# A nanobody against a helical face of a NodT family efflux protein

The surface that the binder is to cover is helical, with aliphatic side chains set among charged and polar ones. It belongs to an efflux transporter outer membrane factor (OMF) lipoprotein of the NodT family, from Bacteroidota, and the sequence shown may be one domain of that protein.

Target: MNWQKAQDRVYVQAVDQANENFRIVKDKYDNGVADTDDLLEADVQQLQSRINLAIGKANTVEKYYDLLLTNGEINQK

Starting nanobody (VHH): QVQLVESGGGLVQAGGSLRLSCAASGFSVSLAALAWYRQAPGKEREWVAAIFSITGSTKYADSVKGRFTISRDNAKNTVYLQMNSLKPEDTAVYYCYVAGRNRYWGQGTQVTVSA

The predicted pose of the binder on its target:
Amino acid sequence: MNWQKAQDRVYVQAVDQANENFRIVKDKYDNGVADTDDLLEADVQQLQSRINLAIGKANTVEKYYDLLLTNGEINQK
Amino acid sequence: QVQLVESGGGLVQAGGSLRLSCAASGFSVSLAALAWYRQAPGKEREWVAAIFSITGSTKYADSVKGRFTISRDNAKNTVYLQMNSLKPEDTAVYYCYVAGRNRYWGQGTQVTVSA
């Protein structure tokens, strides 16, 4: 079994769940049921899930994403 | 260890401007969701402005839209609240806030707007 592919799918599912949670919390916020703190928490959870996915892919691509996002230089410039 | 230190408050006449600063340590403001809240005497703390972590987009309470701007300077690890066209009802202690699993508040800075 390809354990790395299964682990990547778990991280993709977590990103999808965090995105859906944000949509739900945003709808509650727009209707006055959730406050701004709830919306900010959902936003941070989205960010954390994307970071976890990037780390989860990292044994092959983490250096590349880090280089593209933070300084972009090891392979170019 | 996370710390938030607000500054820039003071006394200003109605119609004036102030810029509040929130110097952050222990985390990067570029990877955080941050907000300003305020608490006027005898009132509950209320949200004023926010800057979101992923998009960097901003949102404002209706009472301050068009007058206040939240921004961040990643090089200084600092969040700002530019307050223009100040009104006496803006008088409050202003707090910087970072959202997340562990929520952190600054100690606050007093803003007083005289008629």

All structures and outcomes here are computed rather than measured, with each effect judged by comparing how favorably the modelled interfaces are rated. Every variant is made from the best design so far, called the reference, and compared with it. Substitutions are always in the binder, and numbering runs sequentially along each chain, not by an antibody scheme.

## 1. Positions 50 and 52

The first variant changes A to V at position 50 and F to Y at position 52, both in CDR2. Neither original residue has assignable contacts, because the starting nanobody cannot be placed reliably on the target. Predicted binding is weaker. The variant's placement is also uncertain, so contacts offer no explanation.

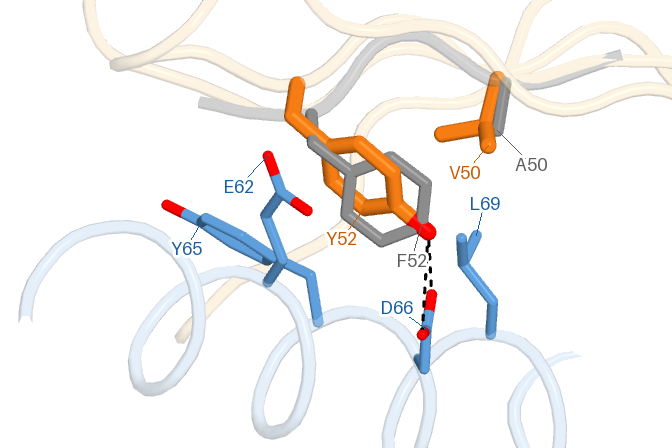
A to V at position 50 and F to Y at position 52, overlaid in the variant's pose, with old side chains gray, new ones orange and target E62, Y65, D66 and L69 blue. Throughout, dashed lines are the polar contacts of just the one model drawn; a bond that most other predictions lack is treated as absent in the text.

## 2. Positions 53 and 103

S to D at position 53 in CDR2 accompanies R to H at position 103 in CDR3, again with no dependable contacts beforehand. The variant ranks lower. Both substitutions make the binder more negative, but without a settled pose the role of charge is unknown.

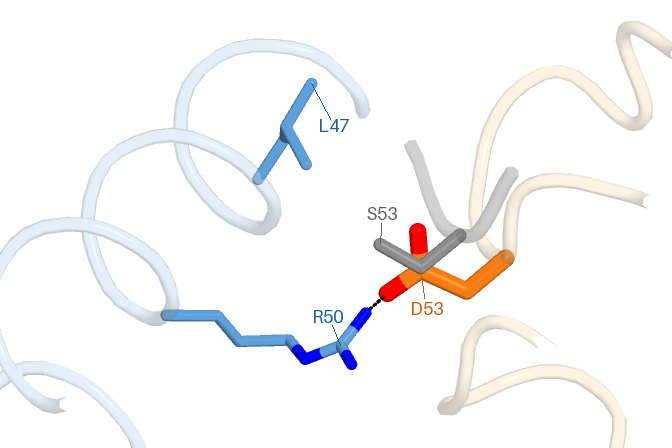
S to D at position 53, overlaid near target L47 and R50.

## 3. Positions 33 and 53

The still unplaced nanobody receives A to L at position 33 in CDR1 and S to A at position 53. Predicted affinity rises sharply, and this variant becomes the reference.

A defined pose appears. Binder L33 rests against target L40, D43 and V44, while binder A53 touches target L47 and forms a backbone hydrogen bond with D43. Both substitutions add nonpolar character, which plausibly suits this aliphatic stretch of helix, though neither can be credited alone.

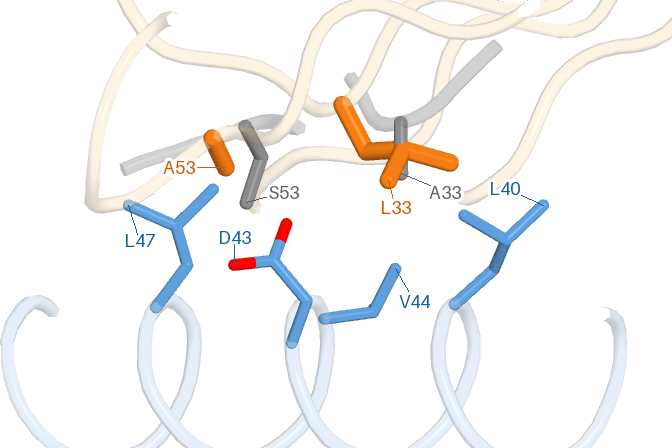
A to L at position 33 and S to A at position 53, with target L40, D43, V44 and L47.

## 4. Position 33

L to M at position 33 alters the side chain lying against target L40, D43 and V44. The result is a far poorer predicted binder, with no reliable pose. Methionine is also nonpolar, so leucine's branched, less flexible shape probably matters.

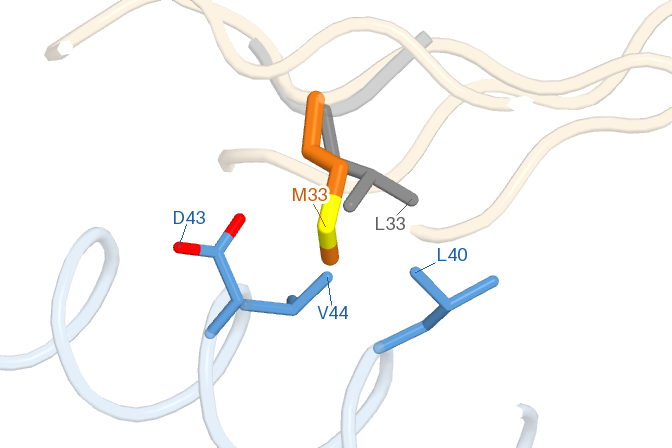
L to M at position 33, overlaid beside target L40, D43 and V44.

## 5. Position 50

A to I at position 50 enlarges a residue that touches target L40. Predicted binding is stronger, and the substitution is carried forward.

Binder I50 meets the same leucine and may cover it more fully. The gain comes despite losses nearby: binder W47 and F52 no longer touch target L40, and binder Y37 gives up its hydrogen bond to target D37. A well-fitted contact can apparently outweigh such losses.

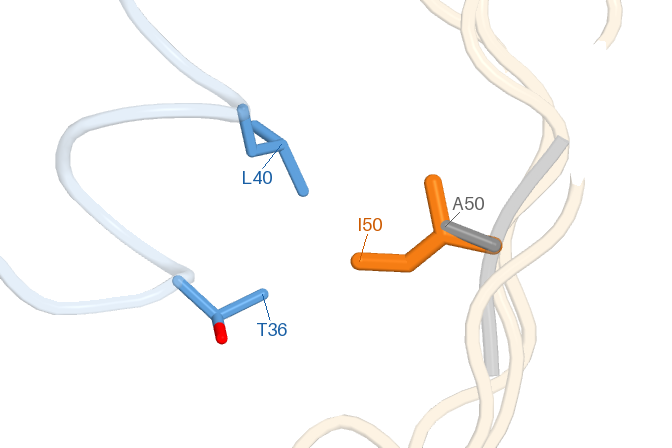
A to I at position 50, with target T36 and L40.

## 6. Positions 52 and 103

This variant combines F to M at position 52 with R to N at position 103. Binder F52 lies against target L39 and D43, and binder R103 forms a salt bridge with target E41. Predicted affinity falls steeply, and the pose becomes uncertain. Losing the ring, the charge or both could be responsible.

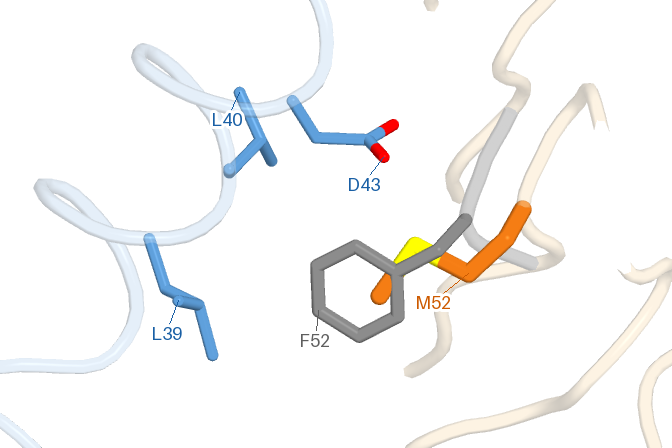
F to M at position 52, overlaid beside target L39, L40 and D43.

## 7. Position 31

L to P at position 31 replaces a CDR1 residue that only grazes target L47. The variant ranks higher and becomes the reference. Binder P31 now sits against that leucine, perhaps because its ring restricts the loop while offering a compact nonpolar surface.

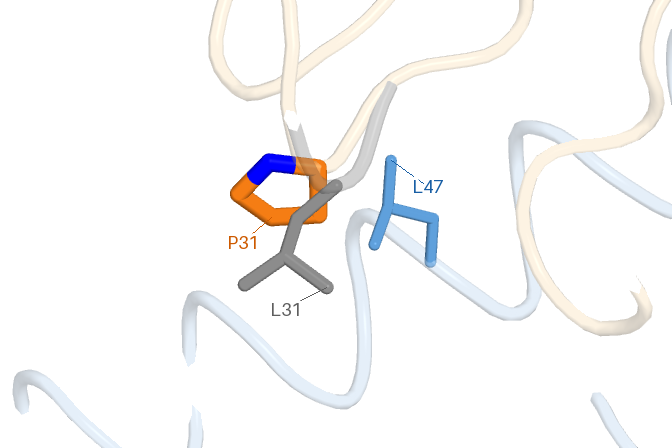
L to P at position 31, with target L47.

## 8. Position 54

The substitution is I to Y at position 54 in CDR2. The isoleucine contacts target Q46, L47 and R50 and makes a backbone hydrogen bond to target D43. Predicted binding is much weaker, and no dependable pose remains. The aromatic ring may be too bulky for this site.

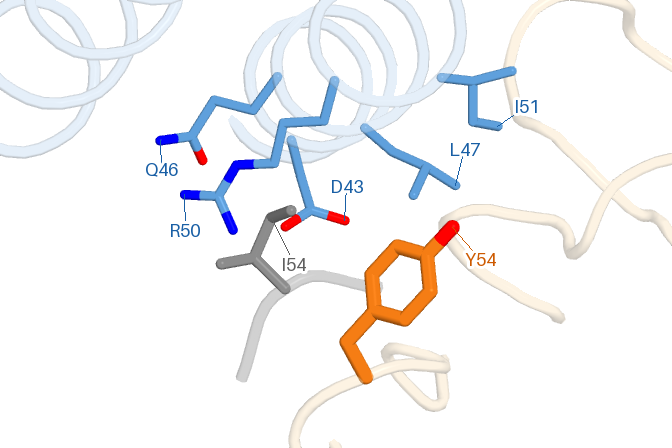
I to Y at position 54, overlaid beside target D43, Q46, L47, R50 and I51.

## 9. Position 31

P to I at position 31 exchanges the ring resting on target L47 for a branched chain. Predicted affinity falls. Like the original leucine, binder I31 only brushes target L47, suggesting that proline's geometry counts for more than hydrophobic bulk.

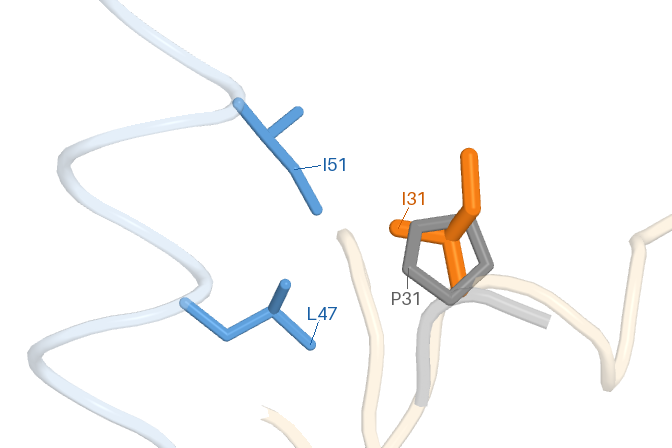
P to I at position 31, with target L47 and I51.

## 10. Positions 54 and 101

I to Y at position 54 is paired with R to L at position 101 in CDR3. Binder I54 lies among target Q46, L47 and R50, and binder R101 against target I51 and I55. The variant ranks far lower and cannot be placed reliably. The tyrosine alone has a similar effect, so little can be inferred about position 101.

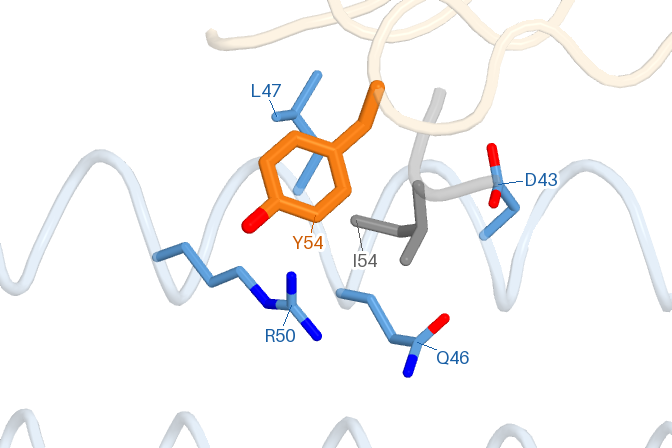
I to Y at position 54, overlaid beside target D43, Q46, L47 and R50.

## 11. Positions 52 and 99

F to P at position 52 comes with A to I at position 99 in CDR3. The phenylalanine touches target L39 and D43, and the alanine touches target V44. This is a much poorer predicted binder, lacking a settled pose. Proline may distort CDR2, or isoleucine may crowd the helix; the effects are not separated.

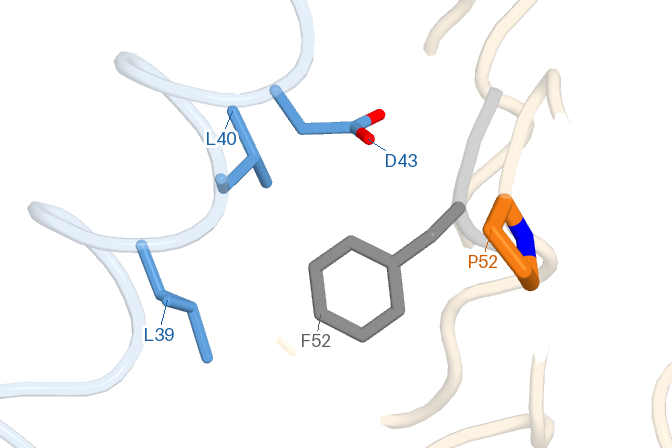
F to P at position 52, overlaid beside target L39, L40 and D43.

## 12. Positions 33 and 54

Here L to G at position 33 joins I to R at position 54. The leucine covers target L40, D43 and V44, and the isoleucine meets target Q46, L47 and R50. Predicted affinity drops greatly.

The nanobody adopts a different pose. Binder R54 forms salt bridges with target D35 and D38 and lies against D37, with a backbone hydrogen bond to it, while binder G33 scarcely reaches target T36, D37 and L40. The new charge pairs seem not to compensate for the lost nonpolar fit.

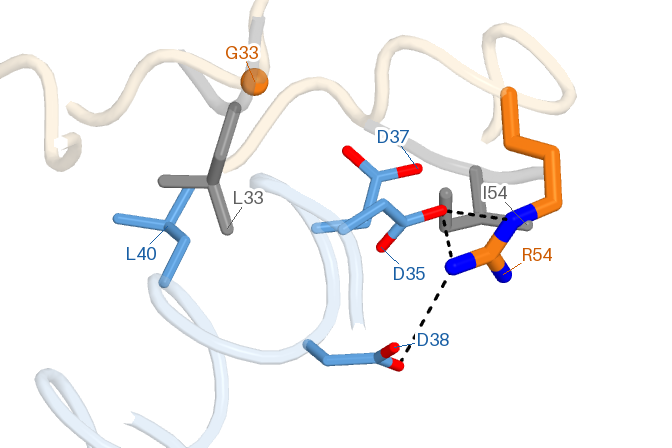
L to G at position 33 and I to R at position 54, overlaid near target D35, D37, D38 and L40.

## 13. Positions 50 and 54

I to V at position 50 shortens the side chain on target L40, while I to Y at position 54 enlarges the one on target Q46, L47 and R50. Predicted binding is far weaker, with the placement unresolved. The tyrosine could account for this, leaving valine's effect unknown.

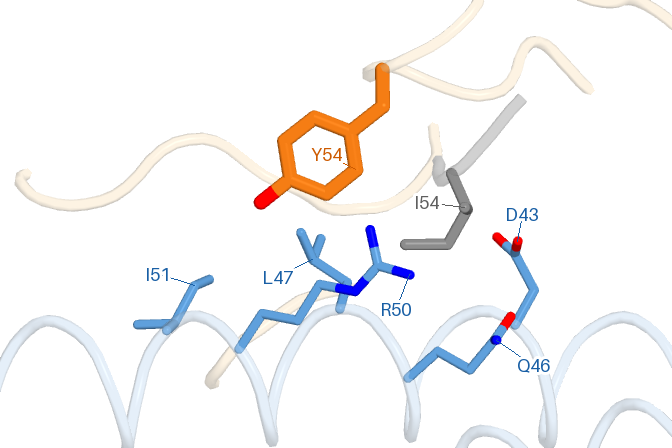
I to Y at position 54, overlaid near target D43, Q46, L47, R50 and I51.

## 14. Positions 31 and 54

P to S at position 31 and I to L at position 54 both alter residues touching target L47. The variant ranks much lower.

Binder S31 hardly reaches that leucine. Binder L54 still meets target Q46, L47 and R50 but lacks the backbone hydrogen bond to D43, and binder F52 regains contact with target L40. This comparison alone cannot divide the loss between the substitutions.

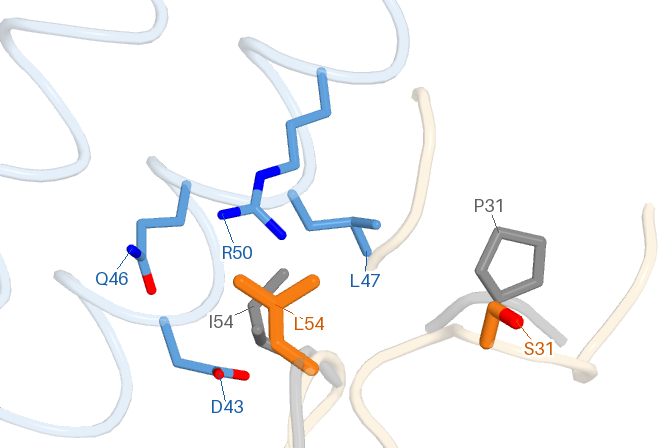
P to S at position 31 and I to L at position 54, with target D43, Q46, L47 and R50.

## 15. Position 103

R to Y at position 103 replaces the salt-bridge partner of target E41. Predicted affinity falls sharply, and the pose is no longer well defined. Neutral tyrosine cannot form that ion pair, which suggests that the positive charge helps to anchor CDR3.

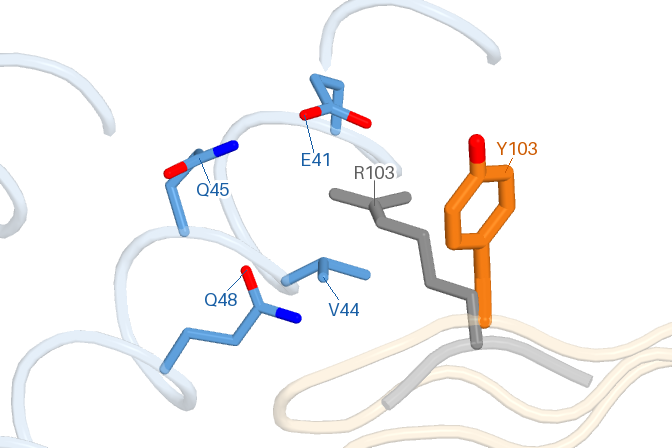
R to Y at position 103, overlaid beside target E41, V44, Q45 and Q48.

## 16. Position 50

I to T at position 50 changes a residue resting on target L40. The variant is a far poorer predicted binder and has no reliable placement. Since the smaller alanine supports a pose in an earlier reference, threonine's hydroxyl beside a nonpolar surface is a likelier cause than size alone.

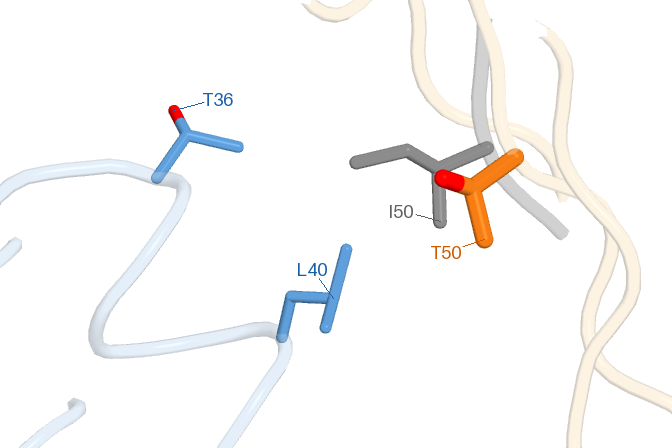
I to T at position 50, overlaid beside target T36 and L40.

## 17. Position 54

I to L at position 54 now appears alone, at the residue contacting target D43, Q46, L47 and R50. Predicted binding is essentially unchanged, and the reference keeps isoleucine.

Leucine preserves the side-chain packing and loses the backbone hydrogen bond to target D43, apparently at little cost. This points to binder S31, alone or in combination, as the source of the loss in variant 14.

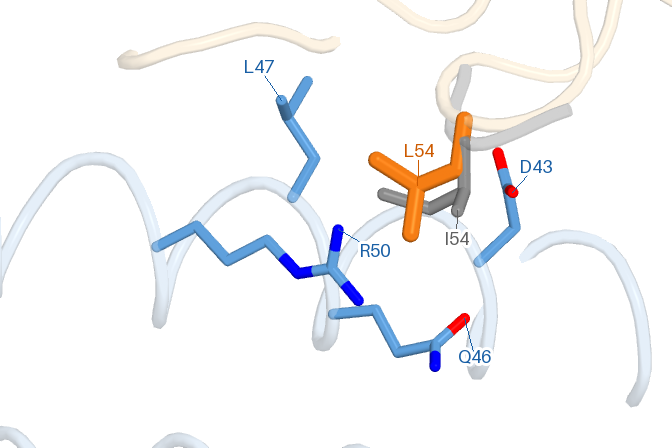
I to L at position 54, with target D43, Q46, L47 and R50.

## 18. Position 28

S to T at position 28 adds a methyl group to a CDR1 residue with no persistent target contact. The variant ranks about level with the reference and is not retained. Threonine likewise finds no steady partner, which probably explains the indifference.

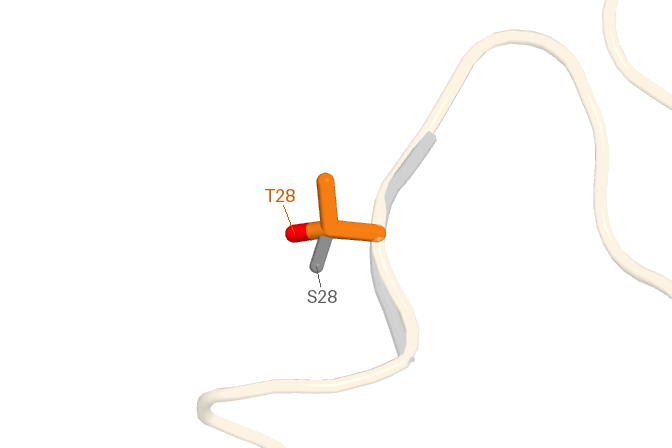
S to T at position 28, with no target residue near enough to draw.

## 19. Position 33

L to P at position 33 replaces the side chain covering target L40, D43 and V44. Predicted binding weakens greatly, and the nanobody loses its defined placement. Proline lacks leucine's reach and may also strain the backbone here.

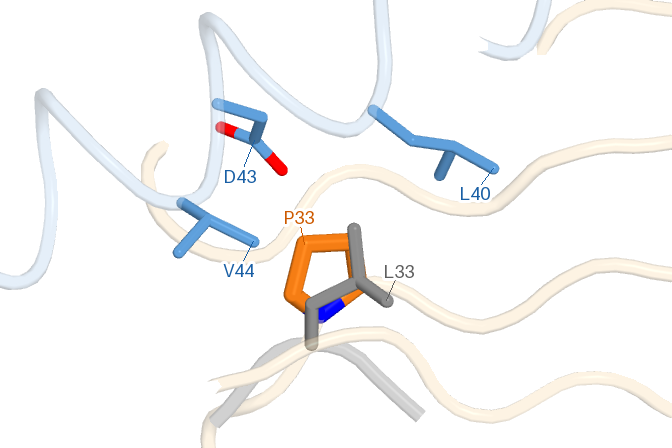
L to P at position 33, overlaid beside target L40, D43 and V44.

## What the target asks of a binder

The best design is variant 7, which ranks far above the start and has a confidently predicted interface. It carries L to P at position 31, A to L at position 33, A to I at position 50 and S to A at position 53.

Final sequence: QVQLVESGGGLVQAGGSLRLSCAASGFSVSPALLAWYRQAPGKEREWVAIIFAITGSTKYADSVKGRFTISRDNAKNTVYLQMNSLKPEDTAVYYCYVAGRNRYWGQGTQVTVSA

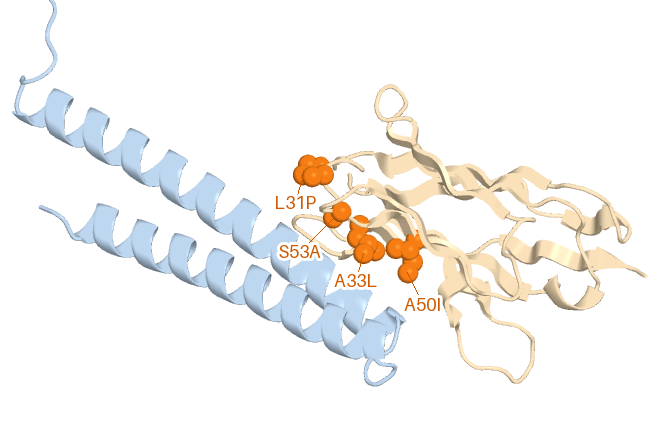
The whole final complex, with the target pale blue, the binder pale orange and the side chains that differ from the start as orange spheres.

The predictions favor closely fitted nonpolar side chains along target L40, V44 and L47, which lie on successive helical turns. In the binder, that means proline at 31, leucine at 33, isoleucine at 50, and isoleucine or leucine at 54. Binder F52, A53 and A99 complete this surface, although no variant isolates their contributions.

Around this core, the predictions favor arginine at binder position 103, opposite target E41. Other modelled contacts are not tested individually: binder W47 touches target T36, binder R101 lies against target I51 and I55, and binder K59 and the backbone of G100 hydrogen-bond to target Y29 and Q48, respectively.

The predictions disfavor methionine or proline at binder position 33, isoleucine and probably serine at 31, threonine at 50, and tyrosine at 54 or 103. On this helical face, predicted affinity appears to depend on the shape of each side chain as well as its hydrophobicity.